# Substitutions at an antibody interface with a Flavobacteriaceae DUF4440 protein

A lone histidine sits at one end of an exposed strand in the DUF4440 domain-containing protein of a Flavobacteriaceae bacterium. That strand and a neighboring helix make up most of the site approached by the antibody Fv examined here. All structures and binding effects below are inferred by computation, and none has been observed experimentally.

Target sequence: MFQSQFIFLFILFGLQMQAQTFQKDSLALVSVLQAQEKAWNAYDIDTFMEGYWKSPNLVFCGSGGPVYGWNATKKRYKQAYDNQEKMGKLQFTILNVHALTNNVMQLIGRFQLSRKPKNTSGYFTLLWKRIDGEWKIVSDHTSASS

Starting Fv: VH: QVQLTESGPGLVAPSQSLSITCTVSGFSLFDFPVHWVRQPPGKGLEWLVVIMGGGLTSYNSALKSRLSISKDNSKSQVFLKMNSLQTDDTAMYYCARLDFDDYWGQGTTLTVSS VL: DIELTQSPATLSVTPGDSVSLSCRASQSVSSNLHWYQQKSHESPRLLIKYASTLQSGIPSRFSGSGSGTDFTLSINSVETEDFGMYFCQQNSIFTYTFGGGTKLEIK

Structure prediction before any mutation:
Amino acid sequence: MFQSQFIFLFILFGLQMQAQTFQKDSLALVSVLQAQEKAWNAYDIDTFMEGYWKSPNLVFCGSGGPVYGWNATKKRYKQAYDNQEKMGKLQFTILNVHALTNNVMQLIGRFQLSRKPKNTSGYFTLLWKRIDGEWKIVSDHTSASS
Amino acid sequence: QVQLTESGPGLVAPSQSLSITCTVSGFSLFDFPVHWVRQPPGKGLEWLVVIMGGGLTSYNSALKSRLSISKDNSKSQVFLKMNSLQTDDTAMYYCARLDFDDYWGQGTTLTVSS
Amino acid sequence: DIELTQSPATLSVTPGDSVSLSCRASQSVSSNLHWYQQKSHESPRLLIKYASTLQSGIPSRFSGSGSGTDFTLSINSVETEDFGMYFCQQNSIFTYTFGGGTKLEIK
């Protein structure tokens, strides 16, 4: 009876710590997206790329198909957005965040890009991994609405 | 058909706690965020809180110290708790989905009165 | 937090008039600005999403415009069923704000 009360208390504390860890990790993802917004809106693609896993194993997939690696993804961004009018102003909206494992998270979001001659928007799925104590985007699938 | 239905105590004394439930059907709470929005009599809409499908929460900063949200995905229920109620917490309380298409409950009235 | 300021607070019109309702954000929300209608004793309903996209089933006399900080909801030839409250709403990253509302009432 006394041992059952201790086991129950440890289970409750464990569930509380898991919930607090999930909130903290999810907010870390939000902070990375906020930093990416700020960097983009300062026309700084180099800083924007810091949200991504700096690895040849990064995958970015848009309408043109997959791009493999951090350097190739950065080059694609710099080629597609080679001036401030094309870059415009970026805003993210987060639609969902799920923990897949303790070290892997999935985020679904929407981007709005205000620019001339036409605004662009779309949805994305980001896969995140905890790498060396930091959350990094390891896979990005983005589709544009129009 | 997507439906949301609020249920709550109706009348609560000042300094006590509110506990209201949103029961949903036609979608999974694992997939979609659910919001709480209140409206005092004769006044505008005030966003309170969201709980996302994976459990991430975001609160109205002015009310964060008094609010908590939780859910039970298997029961299709979202729970709002508000502590230290005052008379100006008297309002209609709605649960809603606000992304893509909107879906609102009919609301539940809370009166905070001594 | 982002504040949304709606004007006017009240707009008294005769059916058939055309009107414009204003919403101003305290900082840029890009096009993440939405318009809701609320009739007496009803739940709100979405009219316009992302500044200018008309929600399915909403009459074409409603339209939205603007980007950044200044937004307008327009009603061309007000109908008797259009009287009620109108709210703008923004959703930046994962926080939400409603404006104070504009009451559209019969003159």

Binder residues are marked HC (heavy chain) or LC (light chain) and numbered sequentially along each chain. Unmarked residues belong to the target. Each candidate is built on, and compared with, the baseline, meaning the best design up to that point.

## CDR-L1 and the start of the strand

LC N32R replaces a CDR-L1 asparagine that hydrogen-bonds to Q91 and R110 and rests against Q91. The modeled complex suggests that this substitution tightens binding relative to the starting Fv.

The arginine retains the Q91 packing, forms a salt bridge with E37 on the helix and hydrogen-bonds to the backbone of F92. Its length and positive charge probably let it reach an acid that asparagine cannot. The heavy chain also resettles: HC P33 meets L95, and HC G53 pairs backbone to backbone with L95 and V97, replacing earlier CDR-H2 bonds to N96 and Q23. This candidate becomes the baseline.

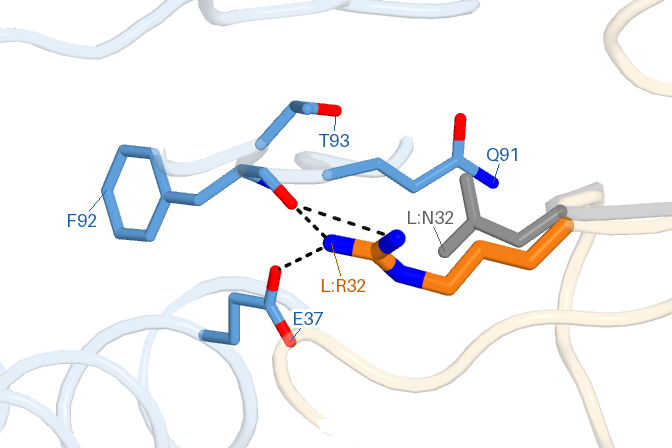
LC N32R near E37, Q91, F92 and T93, with the old binder laid onto the new pose, the old side chain gray, the new one orange and target residues blue. In every panel, a dashed line is a polar contact in that particular model; the text follows the consensus of the predictions, so the two can differ.

## The helix face and the central loops

HC L56Y alters a CDR-H2 leucine that lies against S26 and L27 on the helix. The model output is severely impaired binding. Tyrosine contacts F22, Q23 and S26, but HC G53 loses both backbone bonds to L95 and V97. The larger ring may displace the loop from the strand, and the leucine is kept.

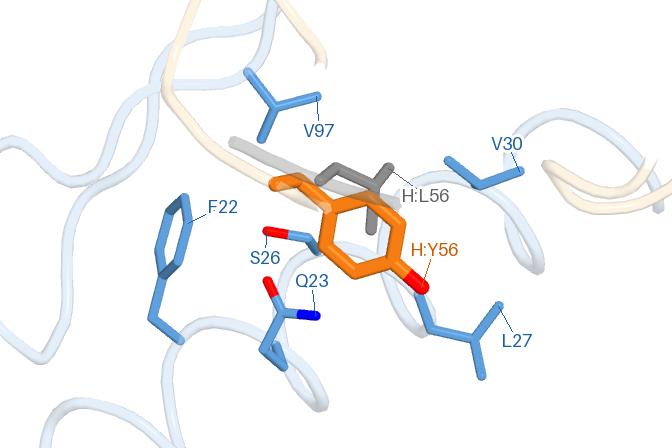
HC L56Y with target F22, Q23, S26, L27, V30 and V97.

HC F100Y + LC S31G changes a CDR-H3 phenylalanine that packs against R110 and a CDR-L1 serine that only grazes Q91 and S114. This variant is likely to bind about as well as the baseline. The tyrosine keeps the R110 packing and adds a hydrogen bond to it, while the glycine makes no stable contact. An exposed hydrogen bond may gain little over bonding to water, though the two substitutions could also offset each other. Neither is adopted.

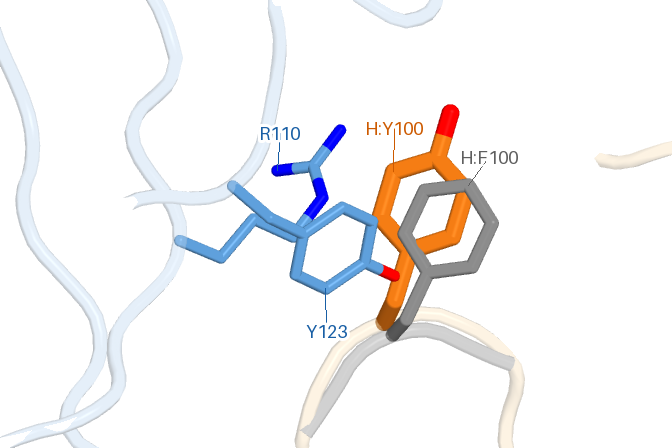
HC F100Y with target R110 and Y123.

HC M52F + LC S92D involves a CDR-H2 methionine that sits on I94 and a CDR-L3 serine with no persistent target contact. Here, predicted binding goes up. The phenylalanine still covers I94, and the backbone of LC D92 now hydrogen-bonds to Q34. A rigid ring may suit the hydrophobic I94 better than flexible methionine does, and aspartate may favor a useful loop shape. Their separate contributions are unknown, and both join LC N32R in the baseline.

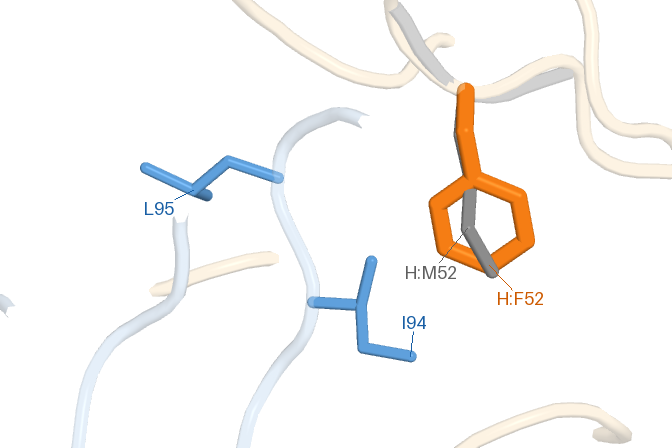
HC M52F with target I94 and L95.

## The CDR-H2 glycines and their neighbors

Two changes are made together, HC G54A + LC Y50G. The glycine lies in marginal contact with F22, N96, V97 and H98, and the CDR-L2 tyrosine packs against Q91 and Q112. The computed outcome is a decline in binding.

Alanine gains contact with H98, but HC G53 loses its bond to V97. In CDR-H1, the backbone bond of HC F30 moves from H98 to N96, and HC D31 releases N96. LC G50 hardly reaches Q91. Either the disturbed heavy-chain loops or the missing ring could be responsible, and the pair is discarded.

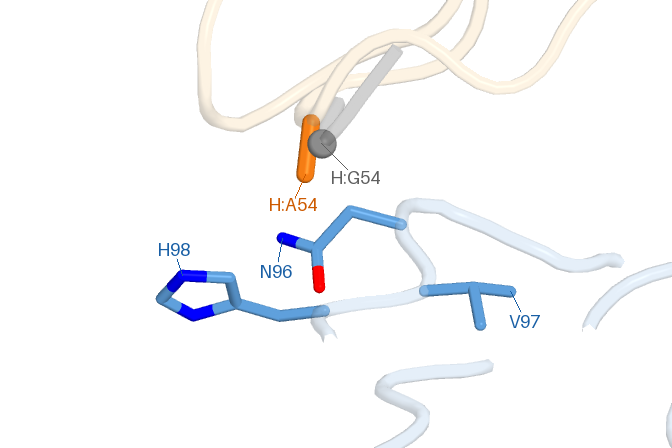
HC G54A with target N96, V97 and H98.

HC G54N places a polar side chain at the same lightly contacting glycine. The modeled complex suggests that it loosens binding greatly. The asparagine forms hydrogen bonds with N96 and the V97 backbone, yet HC F30 loses both its bond and its packing with H98, and HC D31 again releases N96. The new bonds apparently fail to compensate, so the baseline stands.

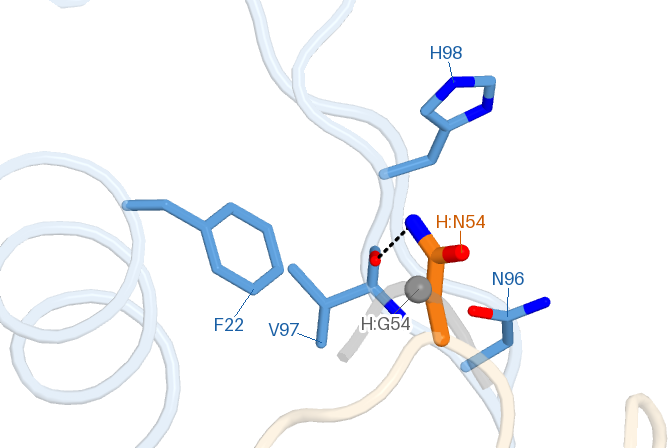
HC G54N with target F22, N96, V97 and H98.

HC G53Y replaces the adjacent glycine, whose backbone pairs with L95 and V97. The model returns sharply impaired binding. The tyrosine merely brushes N96, the strand pairing is gone, and HC D99 leaves L95. Such a close backbone approach probably leaves no room for a ring, and the glycine stays.

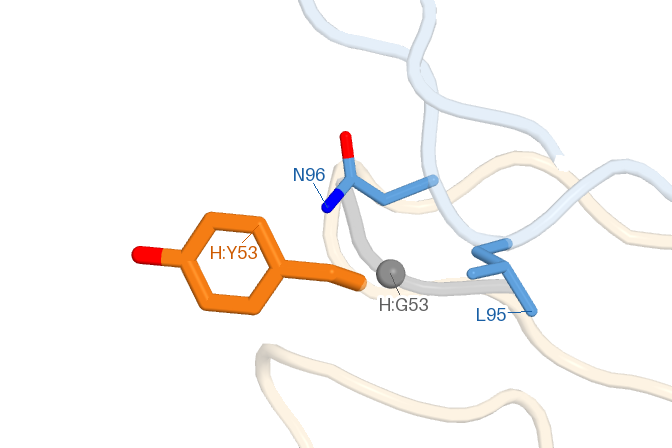
HC G53Y with target L95 and N96.

## CDR-H2 and the tip of CDR-L3

HC G53I + LC I93T changes that strand-pairing glycine together with a CDR-L3 isoleucine that bridges L33 and Q34 on the helix and F92 and I94 on the strand. The variant is expected to bind far less avidly than the baseline and is set aside. Its placement on the target is too uncertain for contacts to be assigned. Branched isoleucine could obstruct the strand pairing, and threonine offers less hydrophobic surface, but neither effect is isolated.

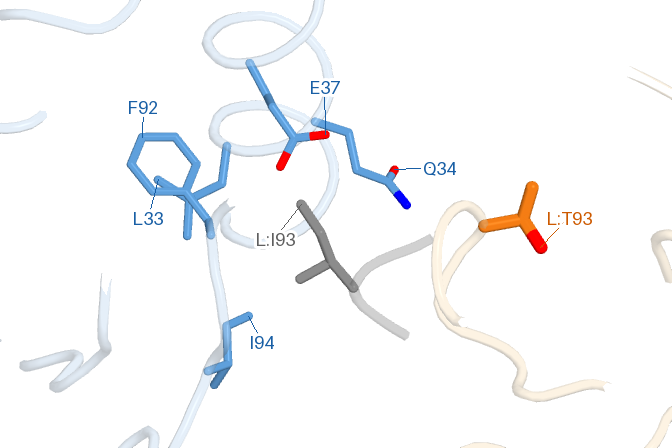
LC I93T near L33, Q34, E37, F92 and I94, with the variant laid onto the earlier design's pose.

HC S58G + LC I93L combines a CDR-H2 serine that makes no steady contact with the same bridging isoleucine. Predicted binding stays put. The glycine remains clear of the target, and leucine touches the same four residues as isoleucine, while LC Y50 gains a hydrogen bond to T93. Similar size and hydrophobicity plausibly explain the tolerance. The baseline is unchanged.

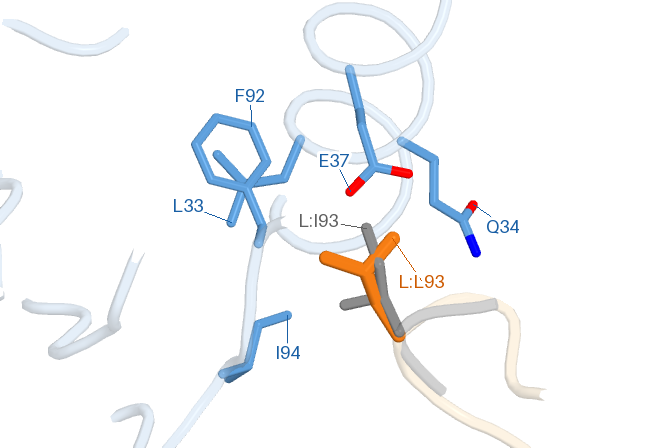
LC I93L with target L33, Q34, E37, F92 and I94.

## Heavy-chain loops along the strand and helix

The next candidate carries HC G54Y + HC D99S, at the glycine skimming N96 to H98 and at a CDR-H3 aspartate that packs against L95. The computed result is essentially no change in binding, and the pair is not taken up.

The tyrosine lies along N96, V97 and H98, HC L56 gains F22 and V97, and the serine scarcely reaches T93. CDR-H1 loses the same contacts as with HC G54N. The broader packing may make up for that loss, or the serine may contribute. Size alone therefore does not account for the results at HC position 54.

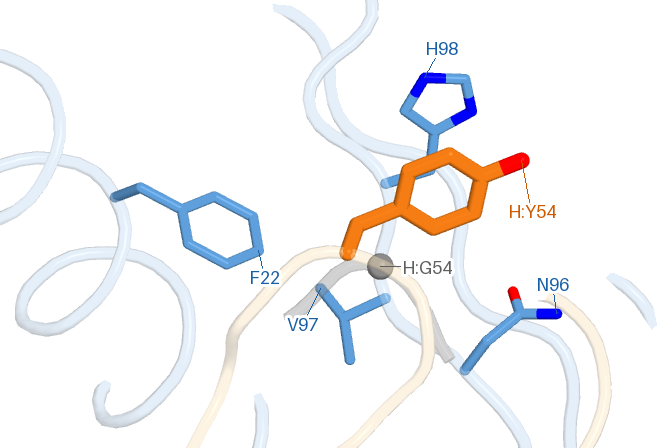
HC G54Y with target F22, N96, V97 and H98.

HC G54A is now tested alone, adding only a methyl group to that glycine. The modeled complex points to looser binding. Alanine packs against H98 and bonds to N96 through its backbone, but HC G53 loses its bond to L95, and CDR-H1 gives up its original hydrogen bonds. The substitution is thus unfavorable in the model even with LC Y50 intact, perhaps because it shifts the loop without adding much surface. Glycine is retained.

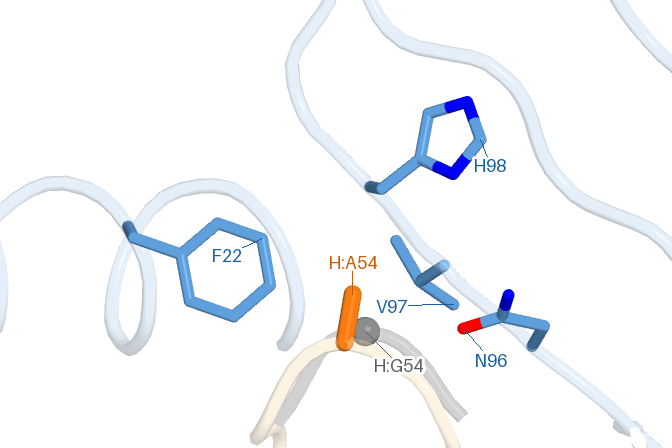
HC G54A with target F22, N96, V97 and H98.

HC L56Y is tried on the current baseline, where the leucine packs against S26. The model output is greatly impaired binding. Tyrosine spreads over F22, Q23, S26 and L27, while HC F32, HC P33 and HC G53 all lose their contacts with L95. As on the earlier baseline, extra helix contact seems to come at the expense of the strand, and the candidate is dropped.

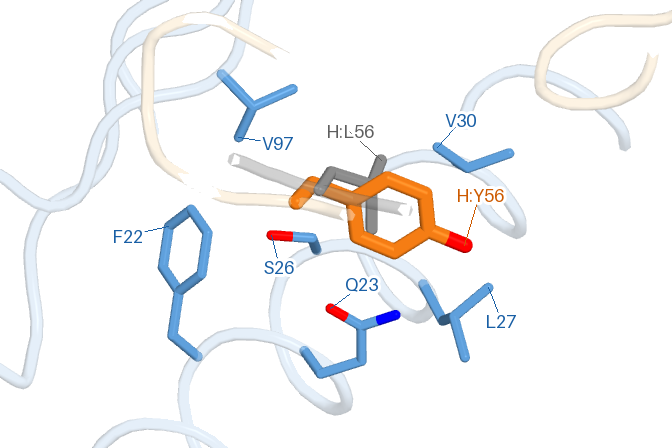
HC L56Y with target F22, Q23, S26, L27, V30 and V97.

HC F30L replaces the CDR-H1 phenylalanine that packs against H98 and bonds to it through the backbone. This variant is likely to bind about as avidly as the baseline. Leucine preserves both interactions, which suggests that an aromatic ring is not required beside the histidine. It is not carried forward.

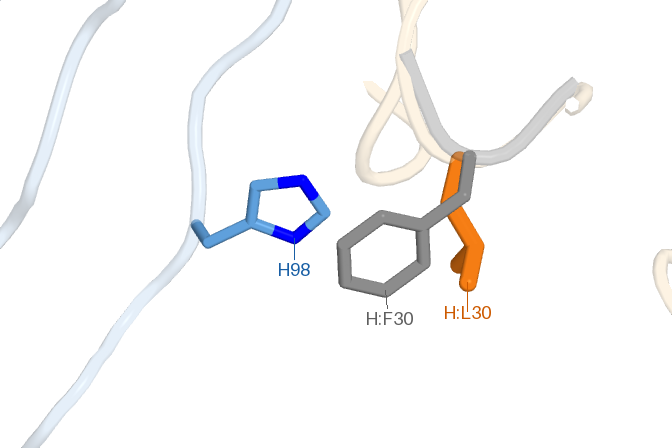
HC F30L with target H98.

## The surface around R110 and Q112

HC F100R + LC Y50K exchanges two aromatic residues for basic ones, the first packed against R110 and the second against Q91 and Q112. Predicted binding goes down. The arginine makes only glancing contact with Y123, and the lysine with Q112 and S121. HC F32, HC P33 and HC G53 also let go of L95. Loss of flat packing surfaces and repulsion from R110 are both plausible causes, and the individual roles are unresolved. Both aromatic residues stay.

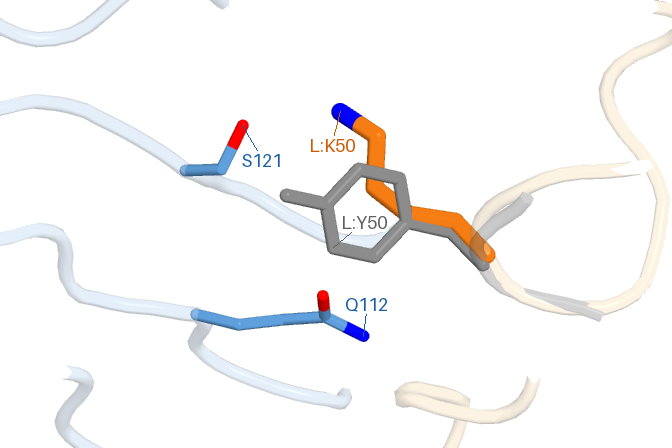
LC Y50K near Q112 and S121, with the old binder laid onto the new pose.

## CDR-L3 between helix and strand

A single change, LC I93L, is made to the isoleucine that touches L33, Q34, F92 and I94. The computed outcome is no appreciable change in binding. This time leucine packs only against F92 and I94, while LC Y50 and LC T53 gain hydrogen bonds to T93 and Q112, respectively. Either aliphatic side chain appears adequate, and isoleucine remains.

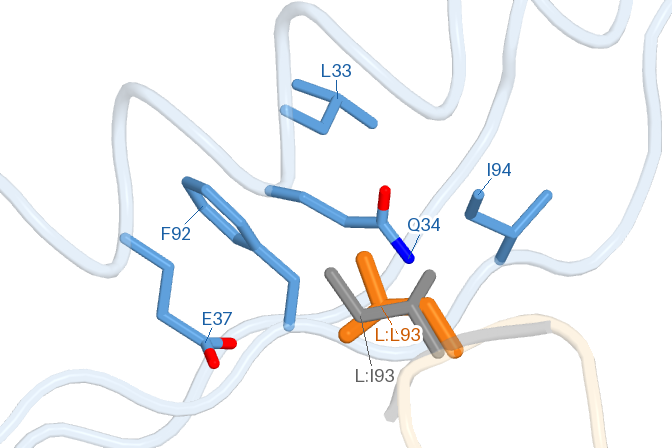
LC I93L with target L33, Q34, E37, F92 and I94.

LC D92F replaces the aspartate whose backbone bonds to Q34. The modeled complex suggests much looser binding than the baseline. Phenylalanine makes only faint contact with Q34, LC I93 loses I94, and HC G53 loses both strand bonds, although HC G54 picks up one to V97. A bulky nonpolar group seems poorly suited to this polar stretch of helix and may shift the whole Fv. The substitution is not kept.

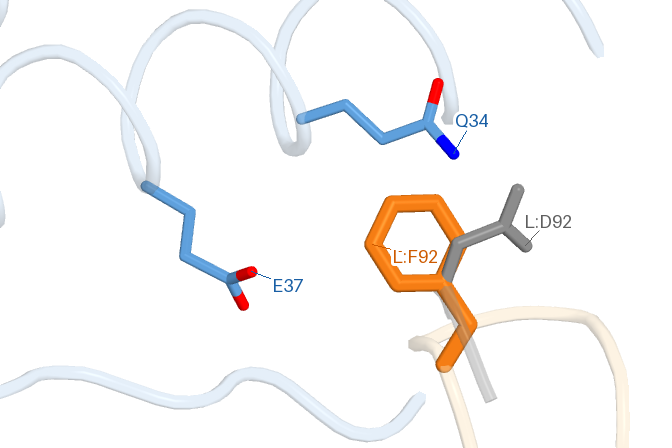
LC D92F with target Q34 and E37.

## CDR-H1 at N96

HC D31T alters the CDR-H1 aspartate that makes a backbone hydrogen bond to N96. The model reports essentially unaltered binding. Threonine only skims L95 and N96, but HC F30 switches its backbone bond from H98 to N96, and LC Y50 bonds to T93. These may offset the losses, which include LC R32 packing with Q91 and LC I93 packing with L33. The baseline holds.

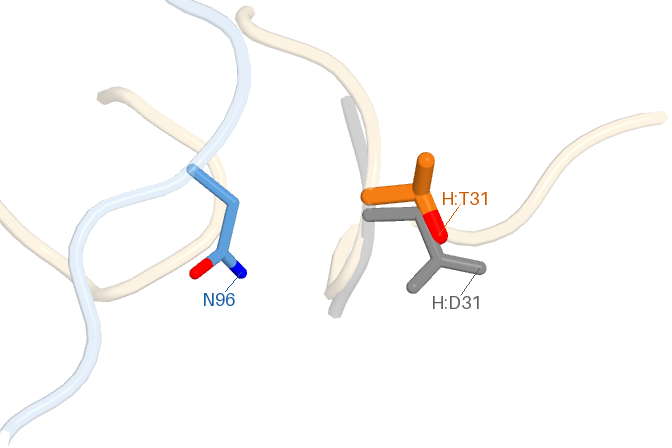
HC D31T with target N96.

## The resulting interface

The best design overall carries LC N32R + HC M52F + LC S92D. It is predicted to bind better than the starting Fv, and its interface is modeled with confidence.

Final Fv: VH: QVQLTESGPGLVAPSQSLSITCTVSGFSLFDFPVHWVRQPPGKGLEWLVVIFGGGLTSYNSALKSRLSISKDNSKSQVFLKMNSLQTDDTAMYYCARLDFDDYWGQGTTLTVSS VL: DIELTQSPATLSVTPGDSVSLSCRASQSVSSRLHWYQQKSHESPRLLIKYASTLQSGIPSRFSGSGSGTDFTLSINSVETEDFGMYFCQQNDIFTYTFGGGTKLEIK

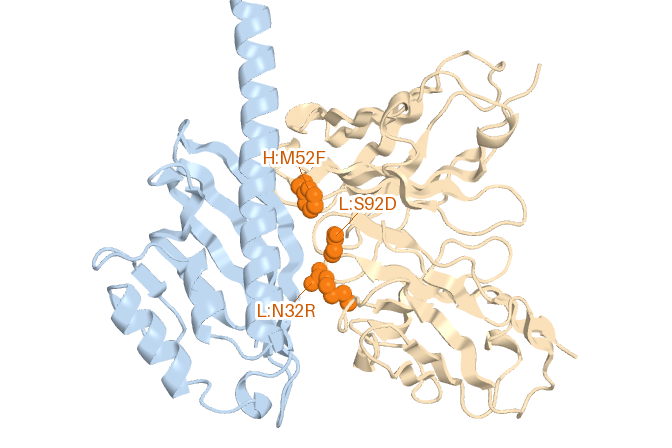
The whole final complex, with the target pale blue, the binder pale orange and side chains that differ from the start as orange spheres.

The predictions favor a binder that holds the strand from Q91 to H98 while reaching across to the helix. On the light chain, this means arginine at LC 32 to pair with E37, and isoleucine or leucine at LC 93 against F92 and I94. A small polar residue suits LC 92 beside Q34, with aspartate adopted alongside phenylalanine at HC 52 over I94. LC F94 covers L27 and V30 but is never varied.

On the heavy chain, the models favor glycine at HC 53 for backbone pairing with L95 and V97, leucine at HC 56, and phenylalanine or leucine at HC 30 against H98. Glycine is the safest choice at HC 54, although tyrosine is tolerated together with HC D99S. Aromatic residues at HC 100 and LC 50 suit the surface around R110 and Q112.

The predictions argue against bulk at HC 53, alanine or asparagine at HC 54, tyrosine at HC 56, phenylalanine at LC 92, and basic residues at both HC 100 and LC 50. In these models, added local contacts do not pay when they pull CDR-H2 off the strand.